Mutations in a minibinder directed at Caldisphaera lipoate–protein ligase

The target is a lipoate–protein ligase sequence from Caldisphaera, possibly a single domain of the enzyme. The site spans several strands, their adjoining loops and one face of a helix, and an 81-residue minibinder is modelled against it. All structures and changes in binding described here are computed, not measured.

Target sequence: MGICELKAKKGLIRVSSQQDKGKIKSISITGDFMVFPEDVIWEMEKGLIGIDVDEKNIREMVKKYLSNAKLMGSSIDDFVEVIICSLRGE

Starting binder sequence: GSSLVREPVLYKKVDGELVKYVVDKDGLWAKEGDDLTRITEDEVIAYQVARDKETGEVRLREARVSKDMLKEYAEKVLAQQ

In silico complex, binder last:
Amino acid sequence: MGICELKAKKGLIRVSSQQDKGKIKSISITGDFMVFPEDVIWEMEKGLIGIDVDEKNIREMVKKYLSNAKLMGSSIDDFVEVIICSLRGE
Amino acid sequence: GSSLVREPVLYKKVDGELVKYVVDKDGLWAKEGDDLTRITEDEVIAYQVARDKETGEVRLREARVSKDMLKEYAEKVLAQQ
Repeated sequence: MGICELKAKKGLIRVSSQQDKGKIKSISITGDFMVFPEDVIWEMEKGLIGIDVDEKNIREMVKKYLSNAKLMGSSIDDFVEVIICSLRGE
Repeated sequence: GSSLVREPVLYKKVDGELVKYVVDKDGLWAKEGDDLTRITEDEVIAYQVARDKETGEVRLREARVSKDMLKEYAEKVLAQQ
């Protein structure tokens, strides 16, 4: 299980993840940010399961879920960075 | 009255119970029934709540946020209404 934290503009983002055979097995995203719709982070967590651990694929998936969301305290790039970081710690 | 699932409601936890934060042009408030108490702290703990549309599971996400972030959230979310 890999864990990374990133200090975004207005708060911390923490990601805990596991990979199995080069694919995301589990991922949990928490932190001091707010998002609307409220469920979008959890929908993204579900959508990332089974994705190849590859920066391009992860960035595309994060953009898919967050491009139309309202984010406060963080950015799409912040989430991509911390997710990749957590997977490297595997 | 309960809030709609899609309503952008933020909660404060008080003695294990969720009460609403209310944000308006005059400030940030905690609302219990008809009583509003002004929030004076620069940072607060807020909870976002969502329900999984397929399973019905309710999840809470805790965030330590500034009053400025709460005001920004309310402005961005209310602009969609």

Target M34, F36 and M72 form a hydrophobic patch, which the binder covers mainly with its helix. Binder strands 5 and 6 meet the target backbone from G31 to V35 and the region around target W42, which is flanked by the acidic E38, D39, E43 and E45 and the basic K46. Each step mutates the parent sequence, meaning the best design up to that point. Mutations always refer to the binder, and target residues are identified as such.

The first step combines K53Q and E62D. Loop residue K53 grazes target D39, and E62 in strand 6 grazes target G31. For the binder in complex with the target, the pair is predicted to be strongly affinity-reducing, and the parent is kept. The variant cannot be placed reliably on the target. Such slight contacts do not explain this, although aspartate is a poor strand former and may unsettle strand 6.

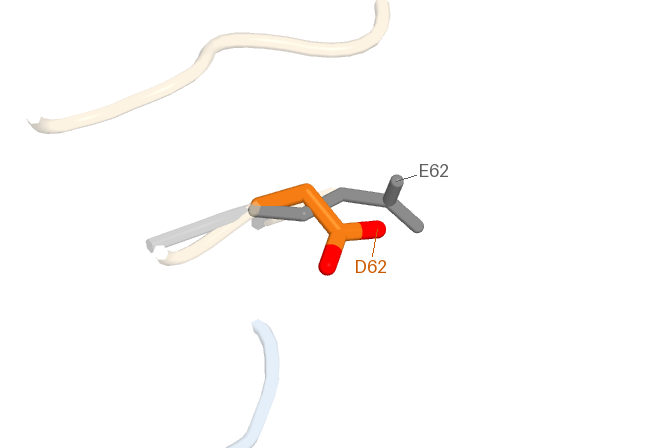
E62D, with no target residue near enough to draw; close-ups show the old side chain in gray, the new one in orange and target residues in blue. Only one of the repeated predictions is pictured each time, with dashes for its possible hydrogen bonds; some don't hold up in repeat predictions, and the text doesn't count them.

A50V and R59K come next. A50 in strand 5 lies against target E38, D39 and W42, while R59 in strand 6 rests on W42 and forms a salt bridge with target E45. The variant is dropped, as it is predicted to bind far worse. No dependable complex emerges. Valine may crowd a tight space, or lysine may lack the flat guanidinium group that suits a tryptophan ring.

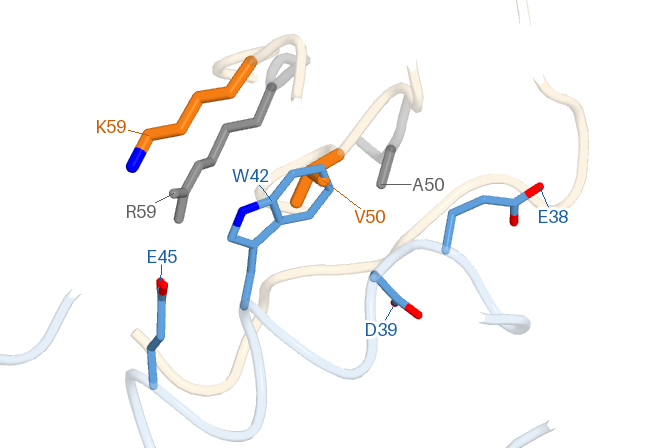
A50V and R59K overlaid on the parent pose, with target E38, D39, W42 and E45.

R61D alters a strand 6 arginine that hydrogen-bonds to the backbone of target G31 and F33 and touches target F33 and W42. Set against the parent sequence, the variant is predicted to be a much weaker binder and is discarded. Its position on the target becomes uncertain, plausibly because a short, negative side chain is repelled by nearby backbone carbonyls and target E38.

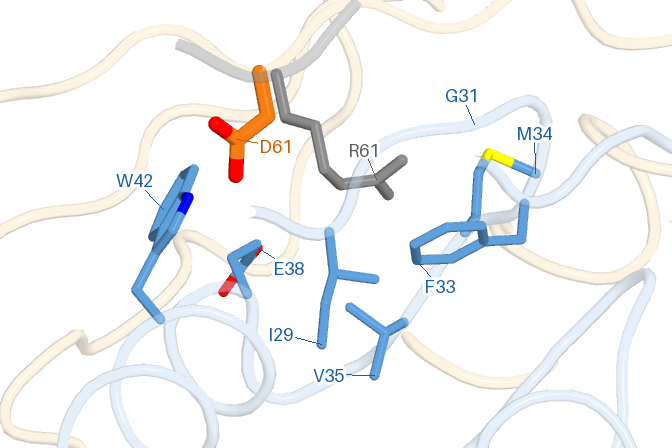
R61D overlaid on the parent pose, near target G31, F33, E38 and W42.

D52E and R59E change the residues that form salt bridges with target K46 and E45, respectively. Predicted binding under this pair is severely impaired, and the parent stands. No reliable arrangement is found. R59E sets like charges face to face and is the likelier cause, although it is not tested alone.

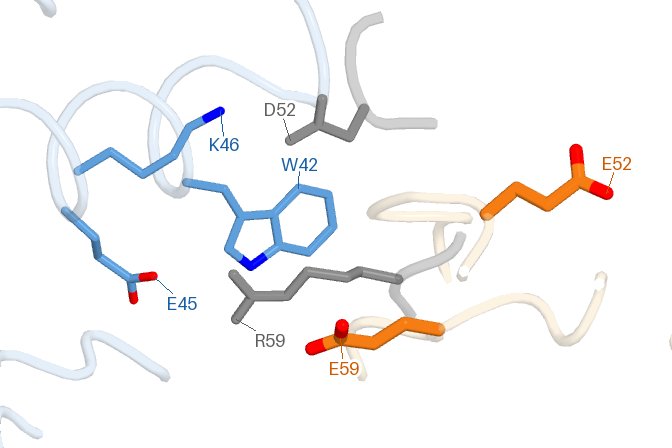
D52E and R59E overlaid on the parent pose, with target W42, E45 and K46.

The next step pairs V58E with Y73F. V58 in strand 6 makes no lasting target contact, and Y73 in the helix lies on target M34 and M72. The substitutions enhance predicted affinity, and the variant becomes the parent sequence. F73 keeps those contacts and also reaches target V35, F36 and K70. E58 brushes target W42, and the neighbouring binder E57 now rests against that ring. Removing the hydroxyl may let residue 73 settle into the hydrophobic patch, but either mutation could contribute.

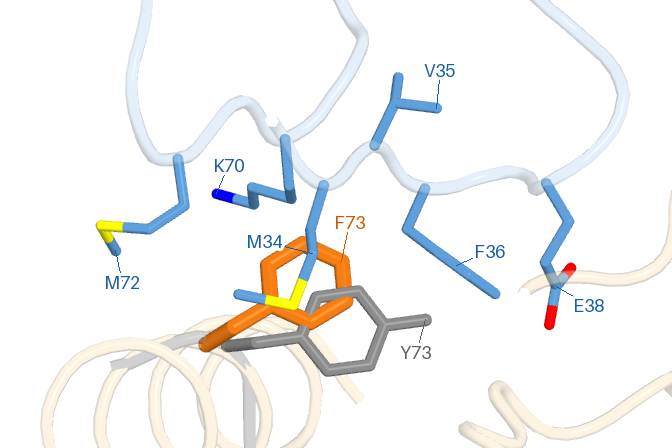
Y73F among target M34, V35, F36, K70 and M72.

K76W replaces a helix lysine that touches target K70 and hydrogen-bonds to the backbone of target L71. In the modelled complex, this is an affinity-enhancing change, and it is carried forward. W76 loses the hydrogen bond but covers target F36, K70 and M72. The indole probably buries more nonpolar surface while removing a positive charge beside target K70. Elsewhere, binder K53 gains a salt bridge with target E43.

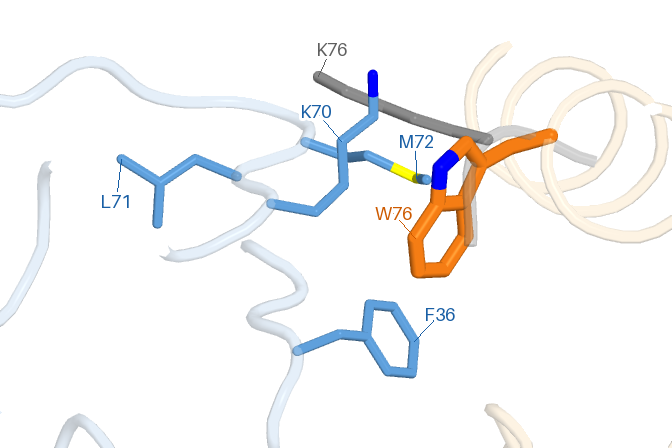
K76W beside target F36, K70, L71 and M72.

K53L acts on the loop lysine now paired with target E43. The prediction is no gain and no loss, so the parent is retained. L53 makes no persistent contact, suggesting that the salt bridge adds little, as is common for charge pairs exposed to water.

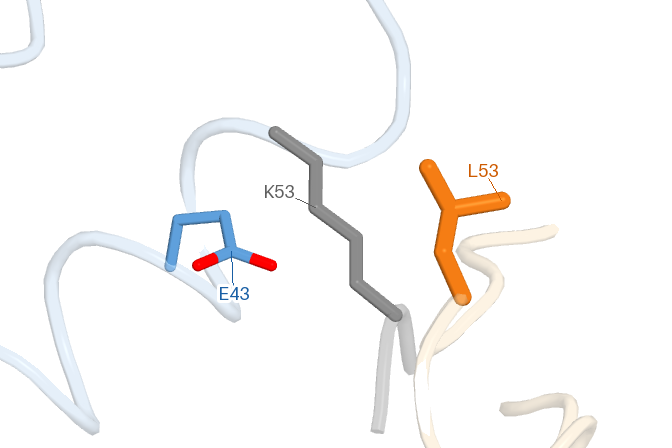
K53L and target E43.

R64P changes a strand 6 residue that touches target D32 and hydrogen-bonds to it through the binder backbone. Relative to the parent, the variant is predicted to be a far weaker binder and is rejected. P64 still touches D32, but the hydrogen bond is gone, and binder F73 loses contact with target M34. Proline has no amide hydrogen and restricts the backbone, which probably disturbs this strand.

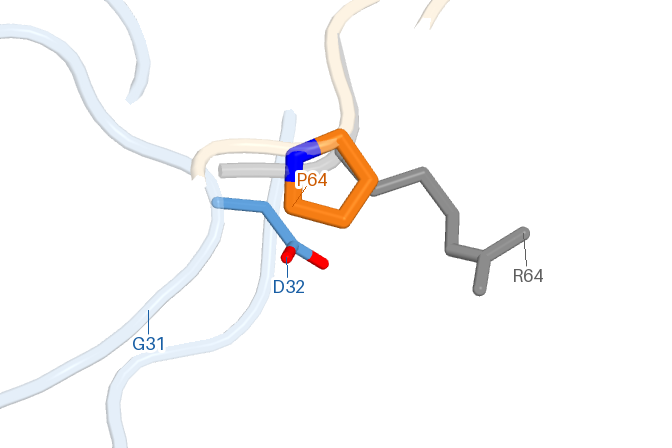
R64P beside target G31 and D32.

E62P is then tested with F73L. E62 lies at the edge of target G31, and F73 contacts target M34 and F36. Binding is predicted to be greatly impaired, and neither mutation is kept. P62 still skims G31, and L73 touches target M34, F36 and M72, but the backbone hydrogen bond from binder R51 to target D39 disappears. Proline may distort the sheet, or leucine may fill the patch less well than a ring.

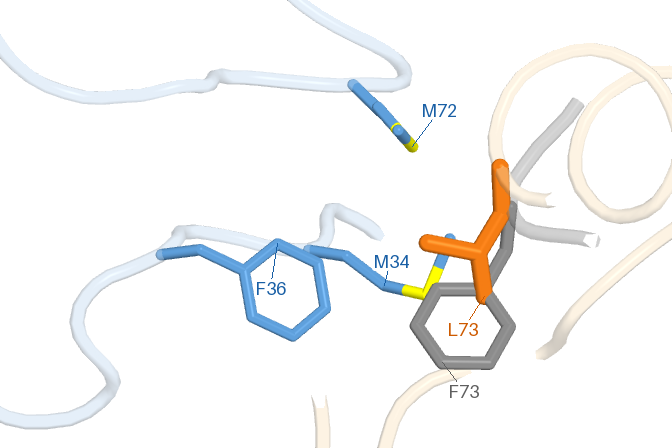
F73L with target M34, F36 and M72.

A63R enlarges a strand 6 alanine that sits against target D32. The substitution sharply reduces predicted affinity and is not adopted. R63 gains a salt bridge with target E38 and a hydrogen bond to the target F33 backbone, while binder R61 loses its bonds to target G31 and F33. The new arginine seems to compete for space that R61 already occupies, so added contacts need not mean a better fit.

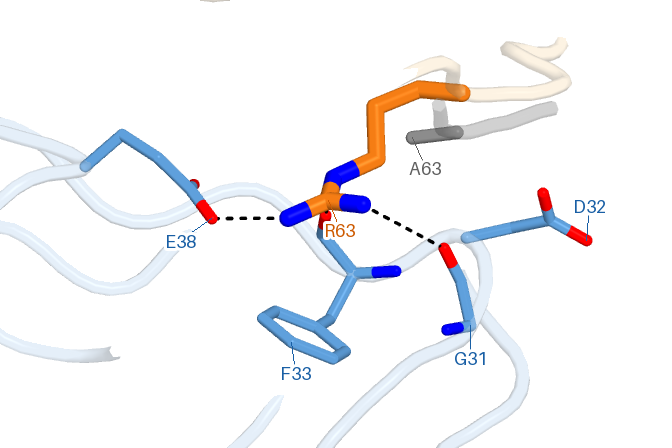
A63R among target G31, D32, F33 and E38.

R64K returns to the residue whose backbone bonds to target D32. For the modelled complex, the change is affinity-neutral, and the parent is unchanged. K64 keeps both the hydrogen bond and the contact with D32. Taken with R64P, this suggests that the backbone matters more here than the guanidinium group.

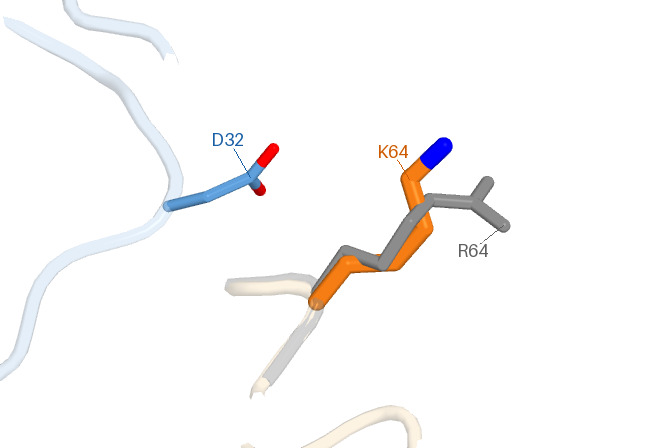
R64K beside target D32.

R51M and E72W follow. R51 in strand 5 makes a backbone hydrogen bond to target D39, and E72 in the helix touches target M72. This variant is dropped, with much worse predicted binding. M51 loses its hold on the target, W72 contacts target K10 instead of M72, and binder F73 separates from target M34. The bulky indole may shift the helix, though the change in strand 5 could matter as much.

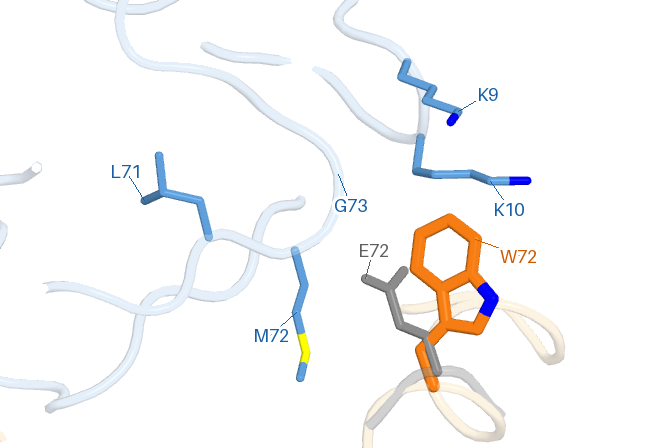
E72W near target K9, K10, L71, M72 and G73.

R6Q is combined with R64W. Loop residue R6 forms salt bridges with target E38 and D39, and R64 bonds to and rests against target D32. Compared with the parent, the variant is a weaker binder in the prediction and is set aside. Q6 only brushes target P37, E38 and D39. W64 retains the backbone bond but otherwise loses contact with D32. A long, basic side chain may suit that aspartate better, but the two effects cannot be separated.

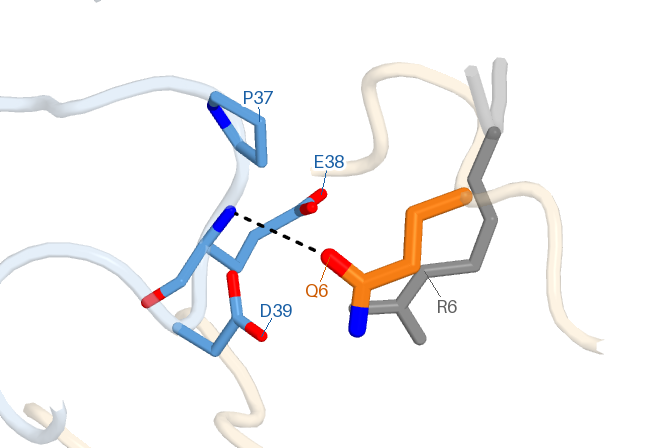
R6Q near target P37, E38 and D39.

F73Y and W76V both alter the helix, where F73 covers target M34 and F36, and W76 covers target F36, K70 and M72. Predicted binding is impaired, so the parent remains. Y73 keeps the same partners, whereas V76 no longer reaches F36. Reduced coverage of the patch is a plausible cause, and the restored hydroxyl may add to it.

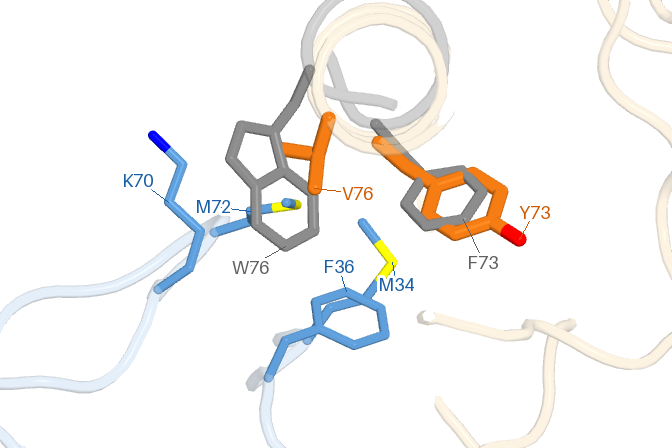
F73Y and W76V with target M34, F36, K70 and M72.

R59W and W76E change the arginine that meets target W42 and E45 and the tryptophan over target F36, K70 and M72. The substitutions are predicted to reduce affinity drastically and are discarded. The binder no longer takes up a well-defined position. Losing a salt bridge on one side of the site and putting a charge on the hydrophobic patch at the other could each be responsible.

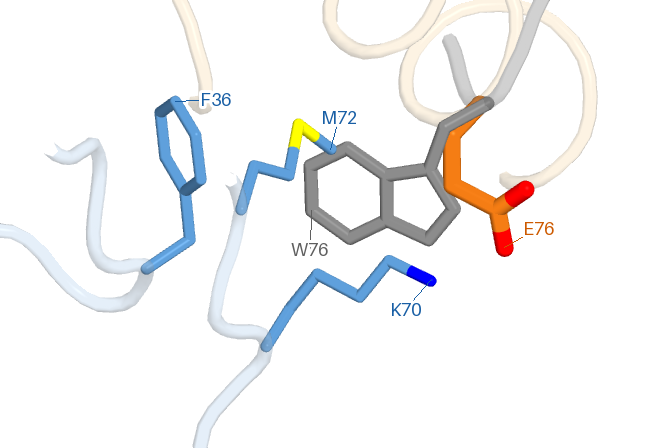
W76E overlaid on the parent pose, with target F36, K70 and M72.

E58Y and R61M both lie in strand 6. E58 skims target W42, and R61 touches target F33 and bonds to the backbone of target G31 and F33. In the complex, the pair is predicted to be affinity-neutral, and it is not taken forward. Y58 remains marginal, M61 lies against target E38, and binder R59 gains a hydrogen bond to the target I29 backbone. The R61 bonds thus appear replaceable, which suggests that R61D suffers from its charge or short reach.

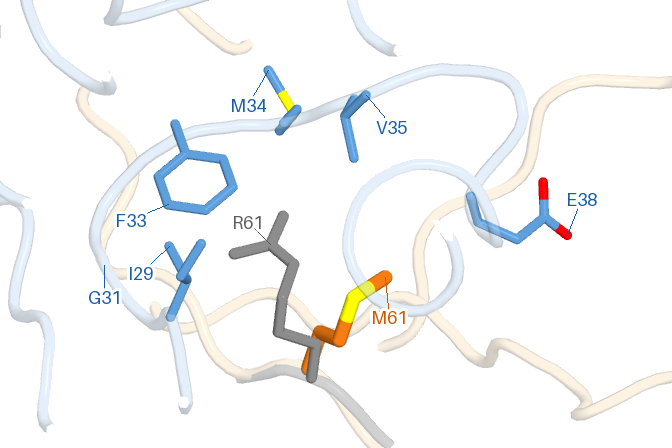
R61M among target I29, G31, F33, M34, V35 and E38.

D52S is paired with W76Y. D52 touches target W42 and forms a salt bridge with target K46, while W76 spans target F36, K70 and M72. The variant brings neither gain nor loss in predicted binding, and the parent is kept. S52 still touches W42, binder E54 takes over the bridge to K46, and Y76 keeps the partners of the tryptophan. Another large aromatic residue seems adequate at 76.

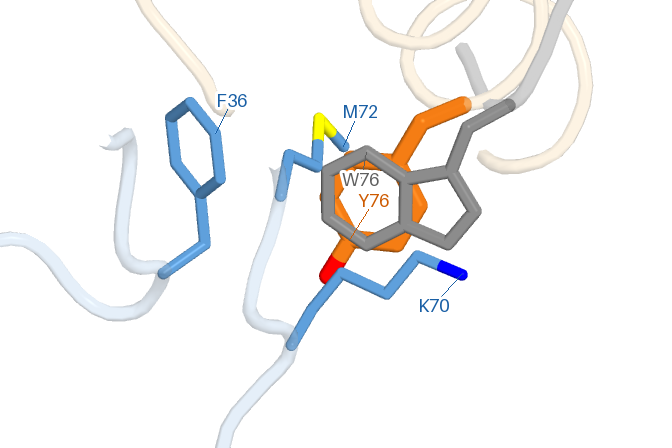
W76Y with target F36, K70 and M72.

R6E and R38L are made together. R6 forms salt bridges with target E38 and D39, whereas binder R38 in strand 4 has no regular target contact. Set against the parent, the variant is predicted to be a stronger binder and becomes the new parent sequence. Neither E6 nor L38 stays in touch with the target, so the contacts do not explain the gain. An effect on the binder's own fold is possible, and the R6 salt bridges appear dispensable.

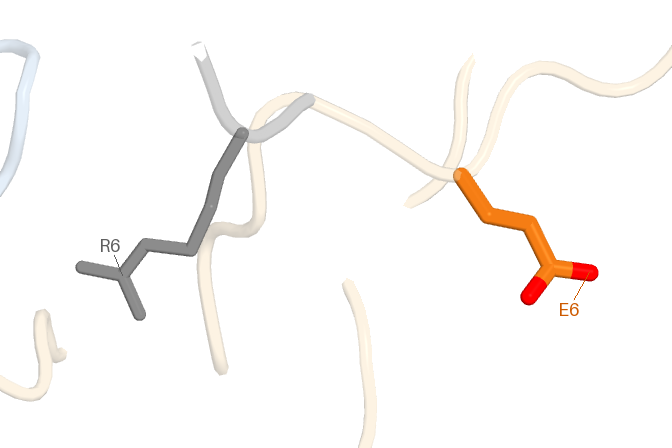
R6E, with the earlier binder overlaid on the new pose and no target residue near enough to draw.

R51I and F73W change a strand 5 residue that now only brushes target D39 and W42 and the helix residue lying on target M34, F36 and M72. Binding is predicted to be impaired, and the pair is rejected. W73 keeps the same partners, but I51 leaves the interface, and binder D52 and E57 lose contact with W42. Either the larger ring or the altered strand may tilt the binder.

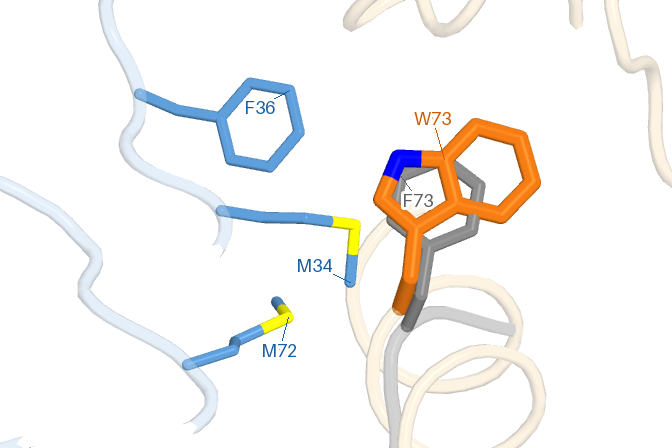
F73W with target M34, F36 and M72.

The best design overall carries R6E, R38L, V58E, Y73F and K76W. It is predicted to bind far better than the starting design, and its interface is modelled with confidence.

Final binder sequence: GSSLVEEPVLYKKVDGELVKYVVDKDGLWAKEGDDLTLITEDEVIAYQVARDKETGEERLREARVSKDMLKEFAEWVLAQQ

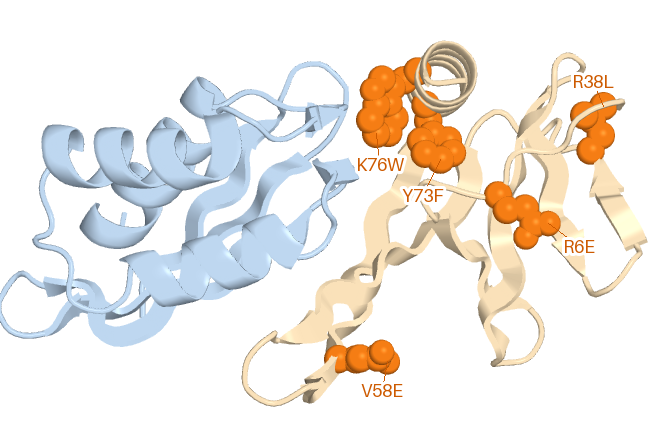
The final complex, with the target in pale blue, the binder in pale orange and side chains that differ from the start as orange spheres.

The predictions favor aromatic coverage of target M34, F36 and M72, with binder P8, L10, V65 and M69 around it. Tryptophan at 76 gives the only gain isolated to one mutation, and tyrosine appears acceptable there, while variants with valine or glutamate fare worse. Phenylalanine is preferred at 73, although every comparison there includes a second mutation.

Along strand 6, the predictions favor a small residue at 63, an intact backbone bond from arginine or lysine at 64 to target D32, and a long side chain at 61, either arginine or apparently methionine. Near target W42 and E45, they favor keeping A50, R51 and R59, again on the evidence of paired mutations. The salt bridges from positions 6 and 53, and probably 52, appear optional. The changes to avoid are proline in strand 6, an acidic residue at 61 or probably 59, arginine at 63, and loss of aromatic bulk over the hydrophobic patch.